# Editing a helical minibinder against a PilZ domain-containing protein

The starting design is an 83-residue helical minibinder that rests its third and fourth helices against a PilZ domain-containing protein from Ectothiorhodospira.

Target sequence: MNMGMDEKRDFQRLQVDHPVRVKELDSGREHQGLGRDLSPNGLSFYLDDPLPVGMQLAVAIEPIKALVAPLNAEVEVLRVDPEGLGYVVATKIQRML

Starting design: SEDFEELVKILKENFSDEEFERLKEMFRKVIEYGTKREIKILKNMAKEIVELKKKGEIEALKFFLKLFAFILSLIEEKIEKNQ

Here is the predicted structure of the unmutated complex.
Amino acid sequence: MNMGMDEKRDFQRLQVDHPVRVKELDSGREHQGLGRDLSPNGLSFYLDDPLPVGMQLAVAIEPIKALVAPLNAEVEVLRVDPEGLGYVVATKIQRML
Amino acid sequence: SEDFEELVKILKENFSDEEFERLKEMFRKVIEYGTKREIKILKNMAKEIVELKKKGEIEALKFFLKLFAFILSLIEEKIEKNQ
Repeated sequence: MNMGMDEKRDFQRLQVDHPVRVKELDSGREHQGLGRDLSPNGLSFYLDDPLPVGMQLAVAIEPIKALVAPLNAEVEVLRVDPEGLGYVVATKIQRML
Repeated sequence: SEDFEELVKILKENFSDEEFERLKEMFRKVIEYGTKREIKILKNMAKEIVELKKKGEIEALKFFLKLFAFILSLIEEKIEKNQ
């Protein structure tokens, strides 16, 4: 009955330390974050300010070497966890741009 | 292996010649210097790419190809920083 693939539940996450540019799609407000984890399912990053769960964002990560396409994606905020003086924002990747 | 050969064919079909050569170079570095976890991530994505191609899931395939290339570049950057 479960049509979900067990292999999709096994996508492992890569640690990411790159800067992440974040833009709120509704307001256009921008943030500068620091990446945490990336997988086919989602992206998490650290911000100074929280974002509401369900918010739609455009995110961009550029590798240091510009010869490879950057990550540009639309994501949805799933969870926000306090960490230190800021927050880790976990998102689901909706589409690649 | 057969999955690897199919992945290479899919990459060659979906990326420019310049991008493809760069992807091969990055992949070689990751196989040699990457961690078991990083290599497993790429292997699992490669399996999904091959399956999506077989199913004709073109939009999902494009998504996974872009993400695969990006993840490969991140791992290579880490390797080069640590050398």

The binder's helix 3 lies along the target loop running from Phe11 to Leu14. Helix 4 presents Phe63, Phe64, Leu67, Phe70, Ile71 and Leu74 to a largely nonpolar target surface that includes Leu14, Leu38, Pro40, Leu71 and Met96. Further along that helix, Glu77 hydrogen-bonds to target His18, and Glu80 forms a salt bridge with target Lys65.

All structures and binding outcomes here are computed predictions, with no measured affinities behind them. The starting design is the first lead. Residues belong to the binder unless marked as the target's.

## Trial 1: Lys47Glu

Lys47, on helix 3, has no stable contact with the target. Replacing it with glutamate leaves predicted affinity about the same, and the edit is not kept. Glu47 does form a salt bridge with target Arg9, but an exposed ion pair may barely repay the cost of displacing water.

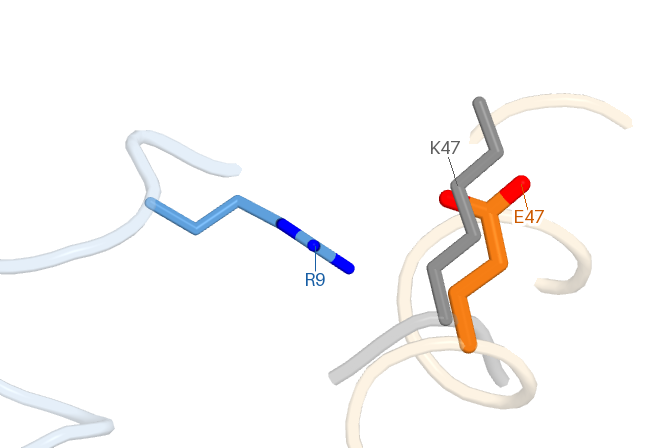
Lys47Glu beside target Arg9, with the old side chain in gray, the new one in orange and target residues in blue. Each close-up shows one of several predicted models, with close polar atoms joined by dashes; the discussion ignores those that don't recur across predictions.

## Trial 2: Ala60Thr

Ala60 sits on helix 4 without engaging the target. The threonine variant scores level with the current lead, which stays. Thr60 makes no lasting contact either.

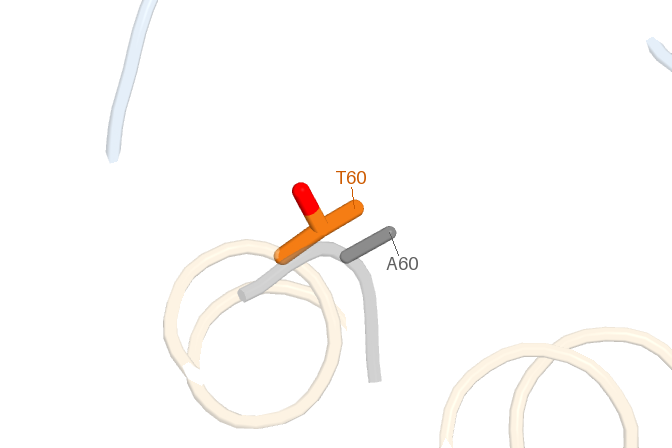
Ala60Thr, with no target residue near enough to be drawn.

## Trial 3: Asn44Thr/Met45Glu/Glu48Asp

On helix 3, Asn44 has no steady partner, Met45 packs against target Pro40, and Glu48 touches target Phe11 near the like-charged target Glu7. Predicted affinity is lower, and the edits are dropped. Glu45 only grazes target Pro40, while Thr44 and Asp48 hold no contact. Phe64 also loses target Phe11, and Ile75 loses target Leu14. Thinner nonpolar packing is a plausible cause, though no single edit can be blamed.

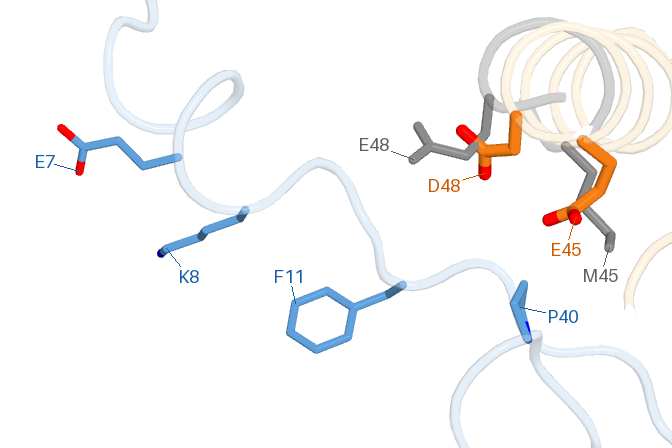
Glu48Asp and Met45Glu with target Glu7, Lys8, Phe11 and Pro40.

## Trial 4: Lys40His

Lys40, on helix 3, brushes target Gln12. With histidine there, predicted affinity is essentially unchanged, so the current lead stands. His40 touches the glutamine just as lightly, and a new contact between Phe63 and target Pro40 brings no evident benefit.

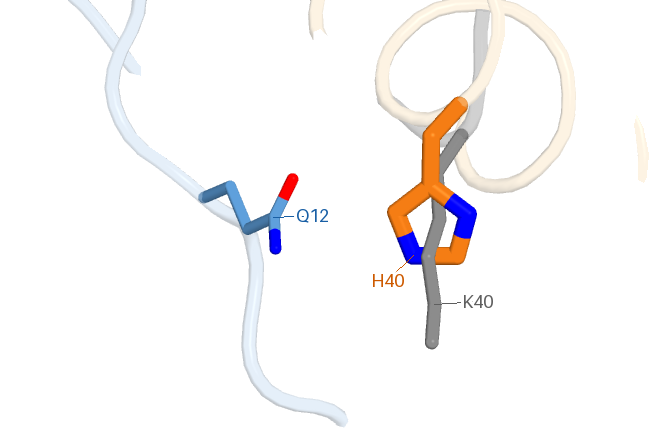
Lys40His beside target Gln12.

## Trial 5: Lys40Arg/Phe63Ile/Phe70His

Lys40 lies at the margin by target Gln12. On helix 4, Phe63 covers target Ile93 and Met96, and Phe70 nestles among target Leu38, Ile61, Pro63, Pro70 and Leu71. This variant scores far below the current lead and is discarded. It cannot be placed on the target with confidence, so its contacts are unknown. A polar histidine in the nonpolar pocket is a reasonable suspect, but the other edits may contribute.

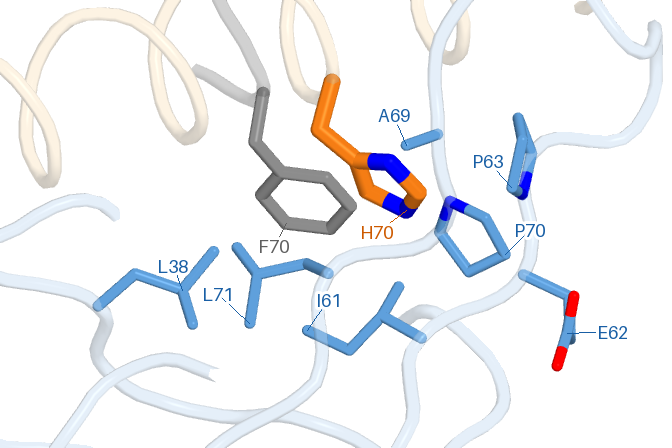
Phe70His with target residues including Leu38, Ile61, Pro63, Pro70 and Leu71.

## Trial 6: Leu67Ile

Leu67, on helix 4, rests against target Leu38 and Pro40. Predicted affinity is lower with isoleucine, and leucine stays. Ile67 keeps target Pro40 but trades target Leu38 for target Met96. Phe63 gains target Arg95, and Glu77 packs against target His18. Since the two side chains are isomers, shape probably matters: branching next to the backbone may fit this site and the helix less well.

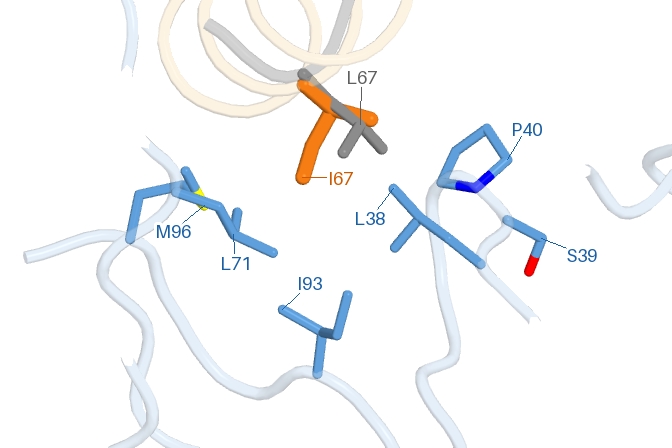
Leu67Ile with target Leu38, Ser39, Pro40, Leu71, Ile93 and Met96.

## Trial 7: Glu48Lys

Glu48 touches target Phe11, with its negative charge close to target Glu7. The lysine variant scores above the current lead and replaces it. Lys48 preserves the contact with target Phe11 and forms a salt bridge with target Glu7. Turning a local repulsion into an attraction likely explains the gain in this setting.

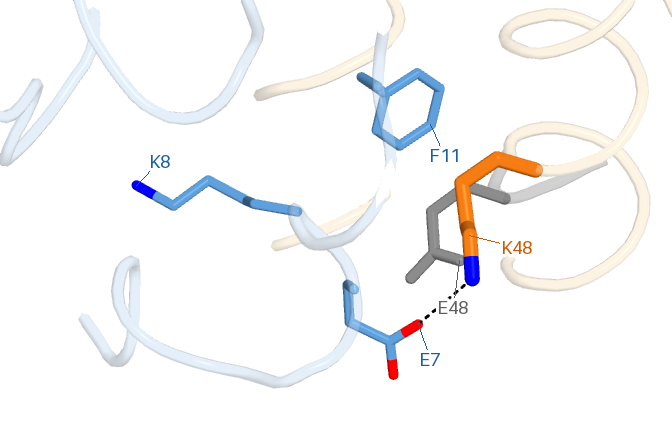
Glu48Lys with target Glu7, Lys8 and Phe11.

## Trial 8: Phe63Trp

Phe63 lies against target Ile93 and Met96. Tryptophan gives a lower predicted affinity and is not adopted. Trp63 keeps both partners, reaches target Pro40 and Leu71, and hydrogen-bonds to the backbone of that proline, while Met45 loses a contact with target Phe11. These mostly richer contacts do not explain the decline.

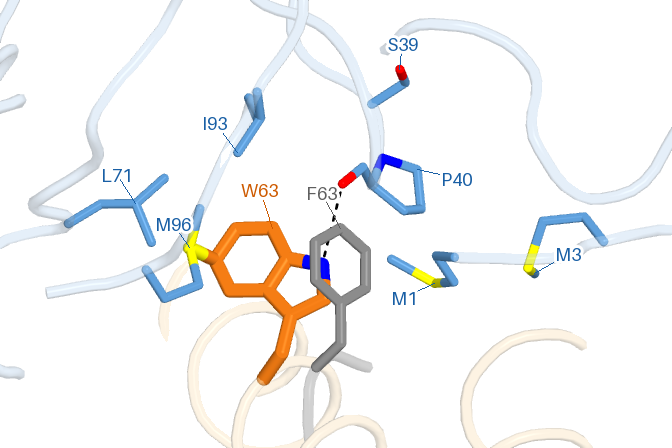
Phe63Trp with target residues including Pro40, Leu71, Ile93 and Met96.

## Trial 9: Arg22Tyr/Phe63Trp/Leu67Met

Arg22, on helix 2, touches target Leu67. On helix 4, Phe63 meets target Ile93 and Met96, and the binder's own Leu67 meets target Leu38 and Pro40. Predicted affinity is far higher, and all three edits pass into the current lead.

Tyr22 spreads across target Lys65, Leu67 and Val68. Trp63 lies on target Arg95 and Met96, and Met67 spans target Pro40, Leu71 and Met96. Nearby contacts shift too: Glu18 gains target Leu67, Phe70 exchanges target Pro63 for Ile64, Ile71 moves from target Leu14 to Pro40, and Leu74 leaves target His18.

Tryptophan alone scored below the same lead, so the gain presumably comes from the other edits or from the combination. Tyrosine may cover the target loop better, and flexible methionine may accommodate the larger ring beside it.

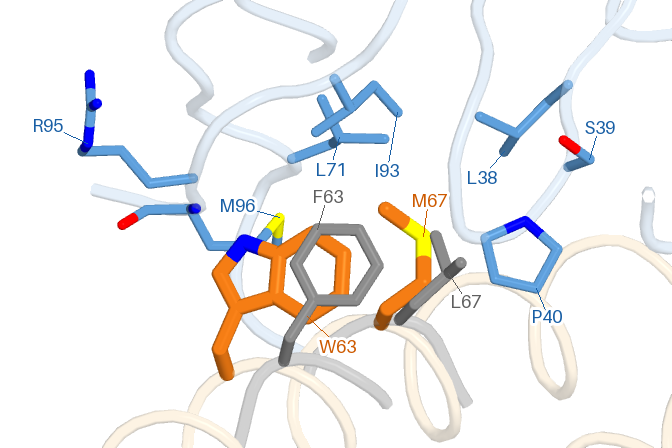
Leu67Met and Phe63Trp with target residues including Pro40, Leu71, Arg95 and Met96.

## Trial 10: Asn44Glu/Met45Gln/Ile71Met

In the current lead, Asn44 touches target Phe11, Met45 touches target Phe11 and Pro40, and Ile71 meets that same proline. The variant scores about level and is set aside. Glu44 adds a hydrogen bond to the backbone of target Gln12, Gln45 retains only target Pro40, and Met71 reaches target Leu14, Leu38 and Ser39. Tyr22, Trp63 and Phe70 each give up some packing, so gains and losses may cancel.

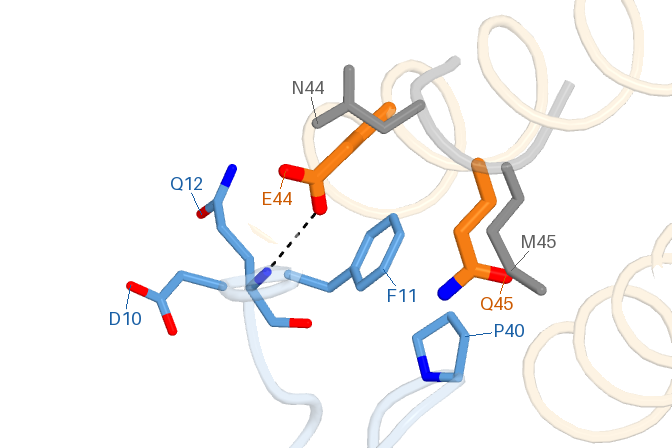
Asn44Glu and Met45Gln with target Asp10, Phe11, Gln12 and Pro40.

## Trial 11: Glu19Gln/Phe64Tyr/Phe70Leu

Glu19, on helix 2, grazes target Leu67. Phe64 contacts target Phe11 and Pro40, and Phe70 fills the pocket formed by target Leu38, Ile61, Ile64, Pro70 and Leu71. Predicted affinity is lower, and the current lead is retained. Gln19 hydrogen-bonds to the backbone of target Leu67, but Tyr64 loses target Phe11. Leu70 picks up target Pro63 while releasing target Ile61, Ile64 and Pro70. An underfilled pocket could account for the result, although that edit is not isolated.

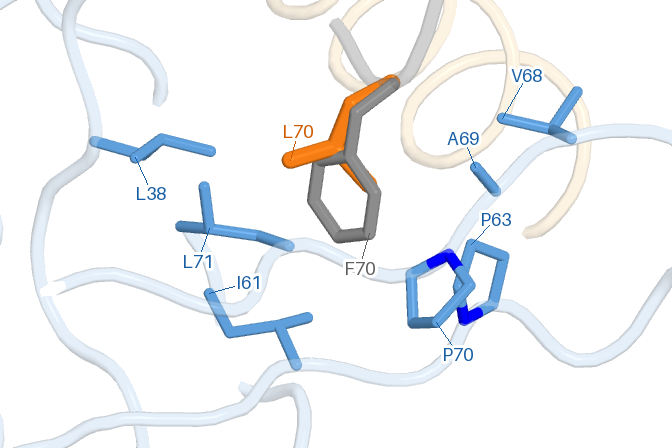
Phe70Leu with target residues including Leu38, Ile61, Pro63, Pro70 and Leu71.

## Trial 12: Lys40Glu/Asn44Glu/Lys48Glu

Along helix 3, Lys40 now packs against target Gln12, Asn44 touches target Phe11, and Lys48 only skims that ring. Making all three acidic leaves predicted affinity much as it was, and nothing is carried forward. Glu40 loosens from target Gln12, Glu44 keeps target Phe11, and Glu48 forms a salt bridge with target Arg9. The target offers both charges here, and Lys48 no longer pairs with target Glu7 in this lead, which may be why the reversal is tolerated.

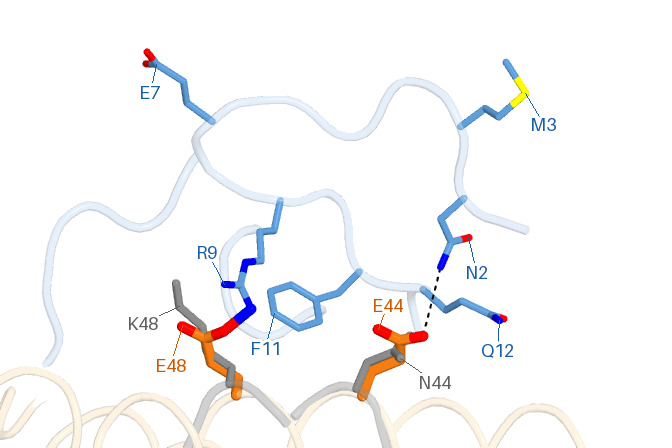
Asn44Glu and Lys48Glu with target residues including Glu7, Arg9, Phe11 and Gln12.

## Trial 13: Phe27Leu

Phe27, on helix 2, holds no contact with the target. The leucine variant scores on a par with the current lead and is not kept. Leu27 also stays off the interface, and Phe64 gains a contact with target Met3 to no apparent effect.

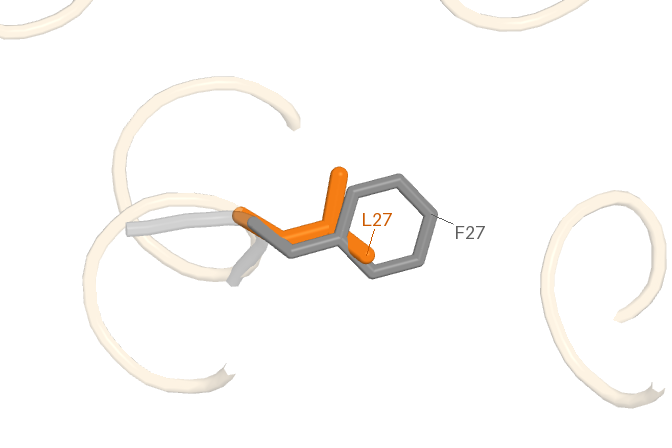
Phe27Leu, with no target residue within drawing range.

## Trial 14: Leu74Tyr/Ile75Val/Glu80Tyr

Toward the end of helix 4, Leu74 sits among target Leu14, Val16 and Ile64, Ile75 touches target Leu14, and Glu80 pairs with target Lys65. Predicted affinity is far lower, and the edits are rejected. Tyr74 keeps the leucine's partners and adds hydrogen bonds to target Asp17, while Val75 still reaches target Leu14. Tyr80 has no steady partner, and Tyr22 slips off target Val68. The missing salt bridge or crowding by Tyr74 could each be responsible.

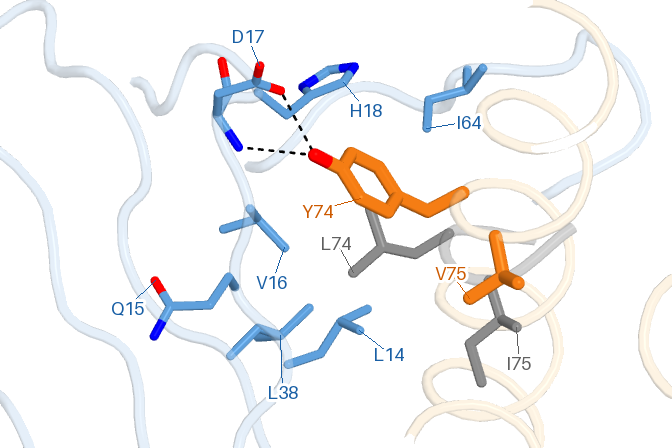
Leu74Tyr and Ile75Val with target residues including Leu14, Val16, Asp17 and Ile64.

## Trial 15: Val50Ile

Val50, on helix 3, does not engage the target. Predicted affinity holds steady with isoleucine, leaving the current lead in place. The extra carbon brings no contact with the target.

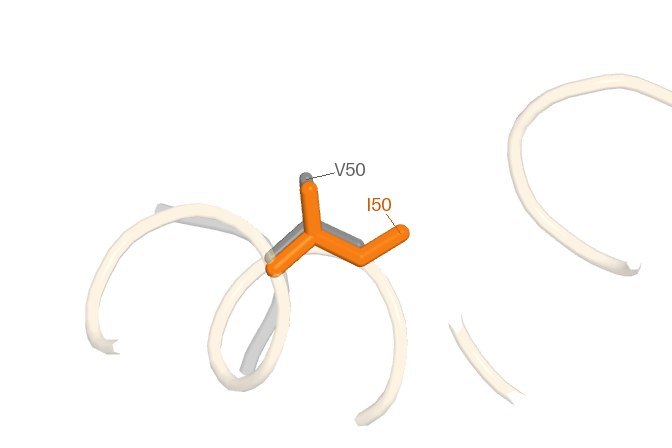
Val50Ile, with no target residue close enough to appear.

## Trial 16: Ala46Leu/Glu51Phe/Glu77Gly

Ala46 and Glu51, on helix 3, have no stable target contacts, whereas Glu77 hydrogen-bonds to target His18 and packs against target Ile64. The variant scores far below the current lead and is dropped. Leu46 and Phe51 find no partners. Gly77 loses the hydrogen bond and scarcely meets target Ile64, and Leu74 loses target Val16. Glycine may both remove an anchor and loosen the helix, though the bulkier replacements could also disturb the binder's fold.

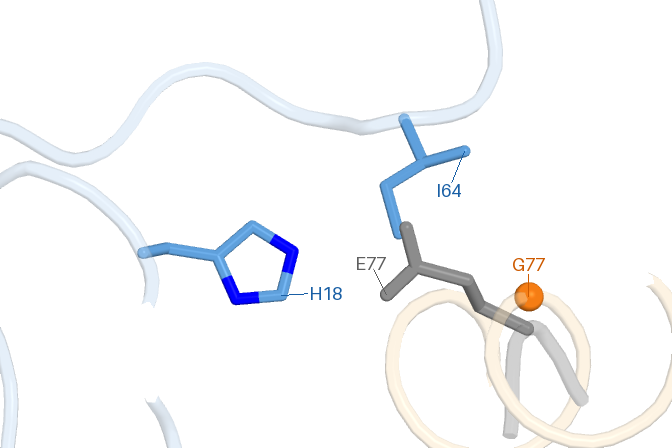
Glu77Gly with target His18 and Ile64.

## Trial 17: Lys40Glu

Lys40 rests against target Gln12. Reversing its charge makes no clear difference to predicted affinity, so lysine remains. Glu40 touches the glutamine only lightly. Together with the histidine result, this suggests that little depends on this position.

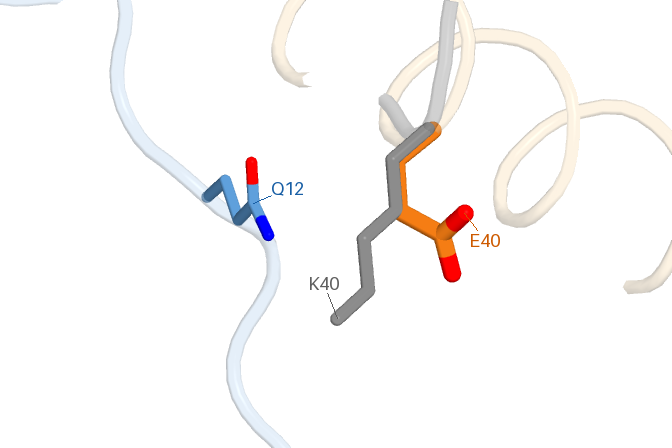
Lys40Glu beside target Gln12.

## Trial 18: Glu51Gly/Phe70Leu/Leu74Asn

Glu51 has no target partner, Phe70 occupies the pocket around target Leu38, Ile61 and Leu71, and Leu74 contacts target Leu14, Val16 and Ile64. Predicted affinity is far lower, and the current lead is unchanged. The binder shifts on the target, with Leu70 losing target Leu38, Ile64 and Pro70. Asn74 exchanges its nonpolar partners for hydrogen bonds to target His18 and the backbone of target Gln15. These bonds probably cannot replace the lost packing, and Gly51 may also weaken helix 3.

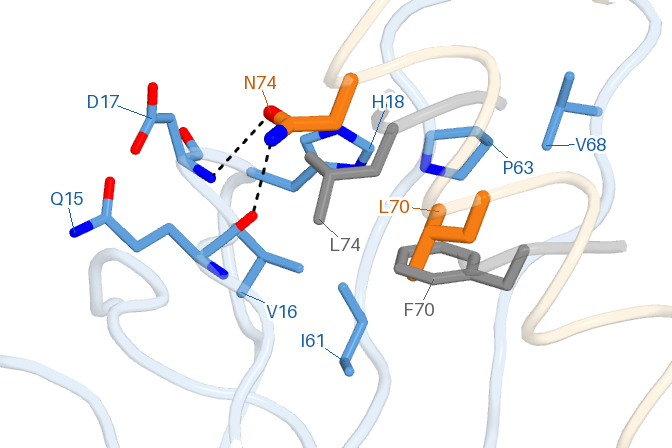
Phe70Leu and Leu74Asn with target residues including Gln15, Val16, His18, Ile61 and Pro63.

## The resulting design

The best design is the lead from trial 9, which carries Arg22Tyr/Glu48Lys/Phe63Trp/Leu67Met. Its predicted affinity is far higher than that of the starting design, and its interface is modelled with confidence.

Final sequence: SEDFEELVKILKENFSDEEFEYLKEMFRKVIEYGTKREIKILKNMAKKIVELKKKGEIEALKWFLKMFAFILSLIEEKIEKNQ

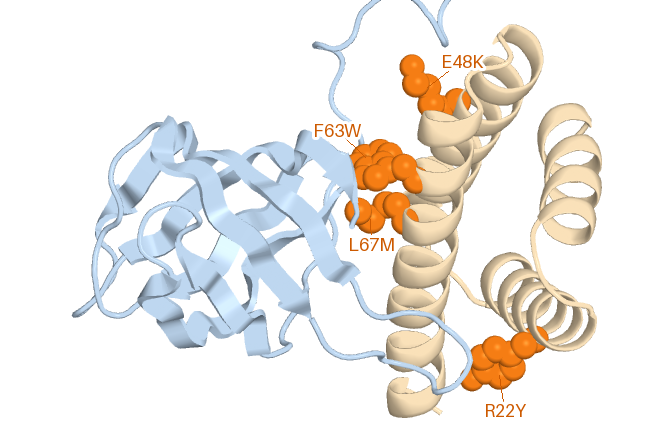
The final complex, with the target in pale blue, the binder in pale orange and side chains that differ from the start as orange spheres.

## What the target wants from a binder

The predictions favor a nonpolar face on helix 4, centered on Phe70 in the pocket around target Leu38, Ile61 and Leu71. Phe64 and Ile71 cover target Pro40, while Leu74 and Ile75 cover target Leu14. Every variant that changes Phe70 or Leu74 scores below its lead, although each carries other edits. Trp63 and Met67, over target Met96, are favored as a set with Tyr22 on the target loop from Lys65 to Val68.

Polar contacts border this face. Arg37 hydrogen-bonds to the backbone of target Arg13, Glu77 to target His18, and Glu76 and Glu80 pair with target Lys65. Lysine at position 48 helps in the starting context but appears less important later. Positions 27, 40, 47, 50 and 60 tolerate the single edits tried.

The predictions argue against smaller or polar side chains at position 70, tyrosine or asparagine at 74, isoleucine at 67, Trp63 on its own, and removal of Glu77 or Glu80. Only the cautions at positions 63 and 67 rest on single edits. Added hydrogen bonds repeatedly bring no gain in predicted affinity, and a close nonpolar fit appears to matter more.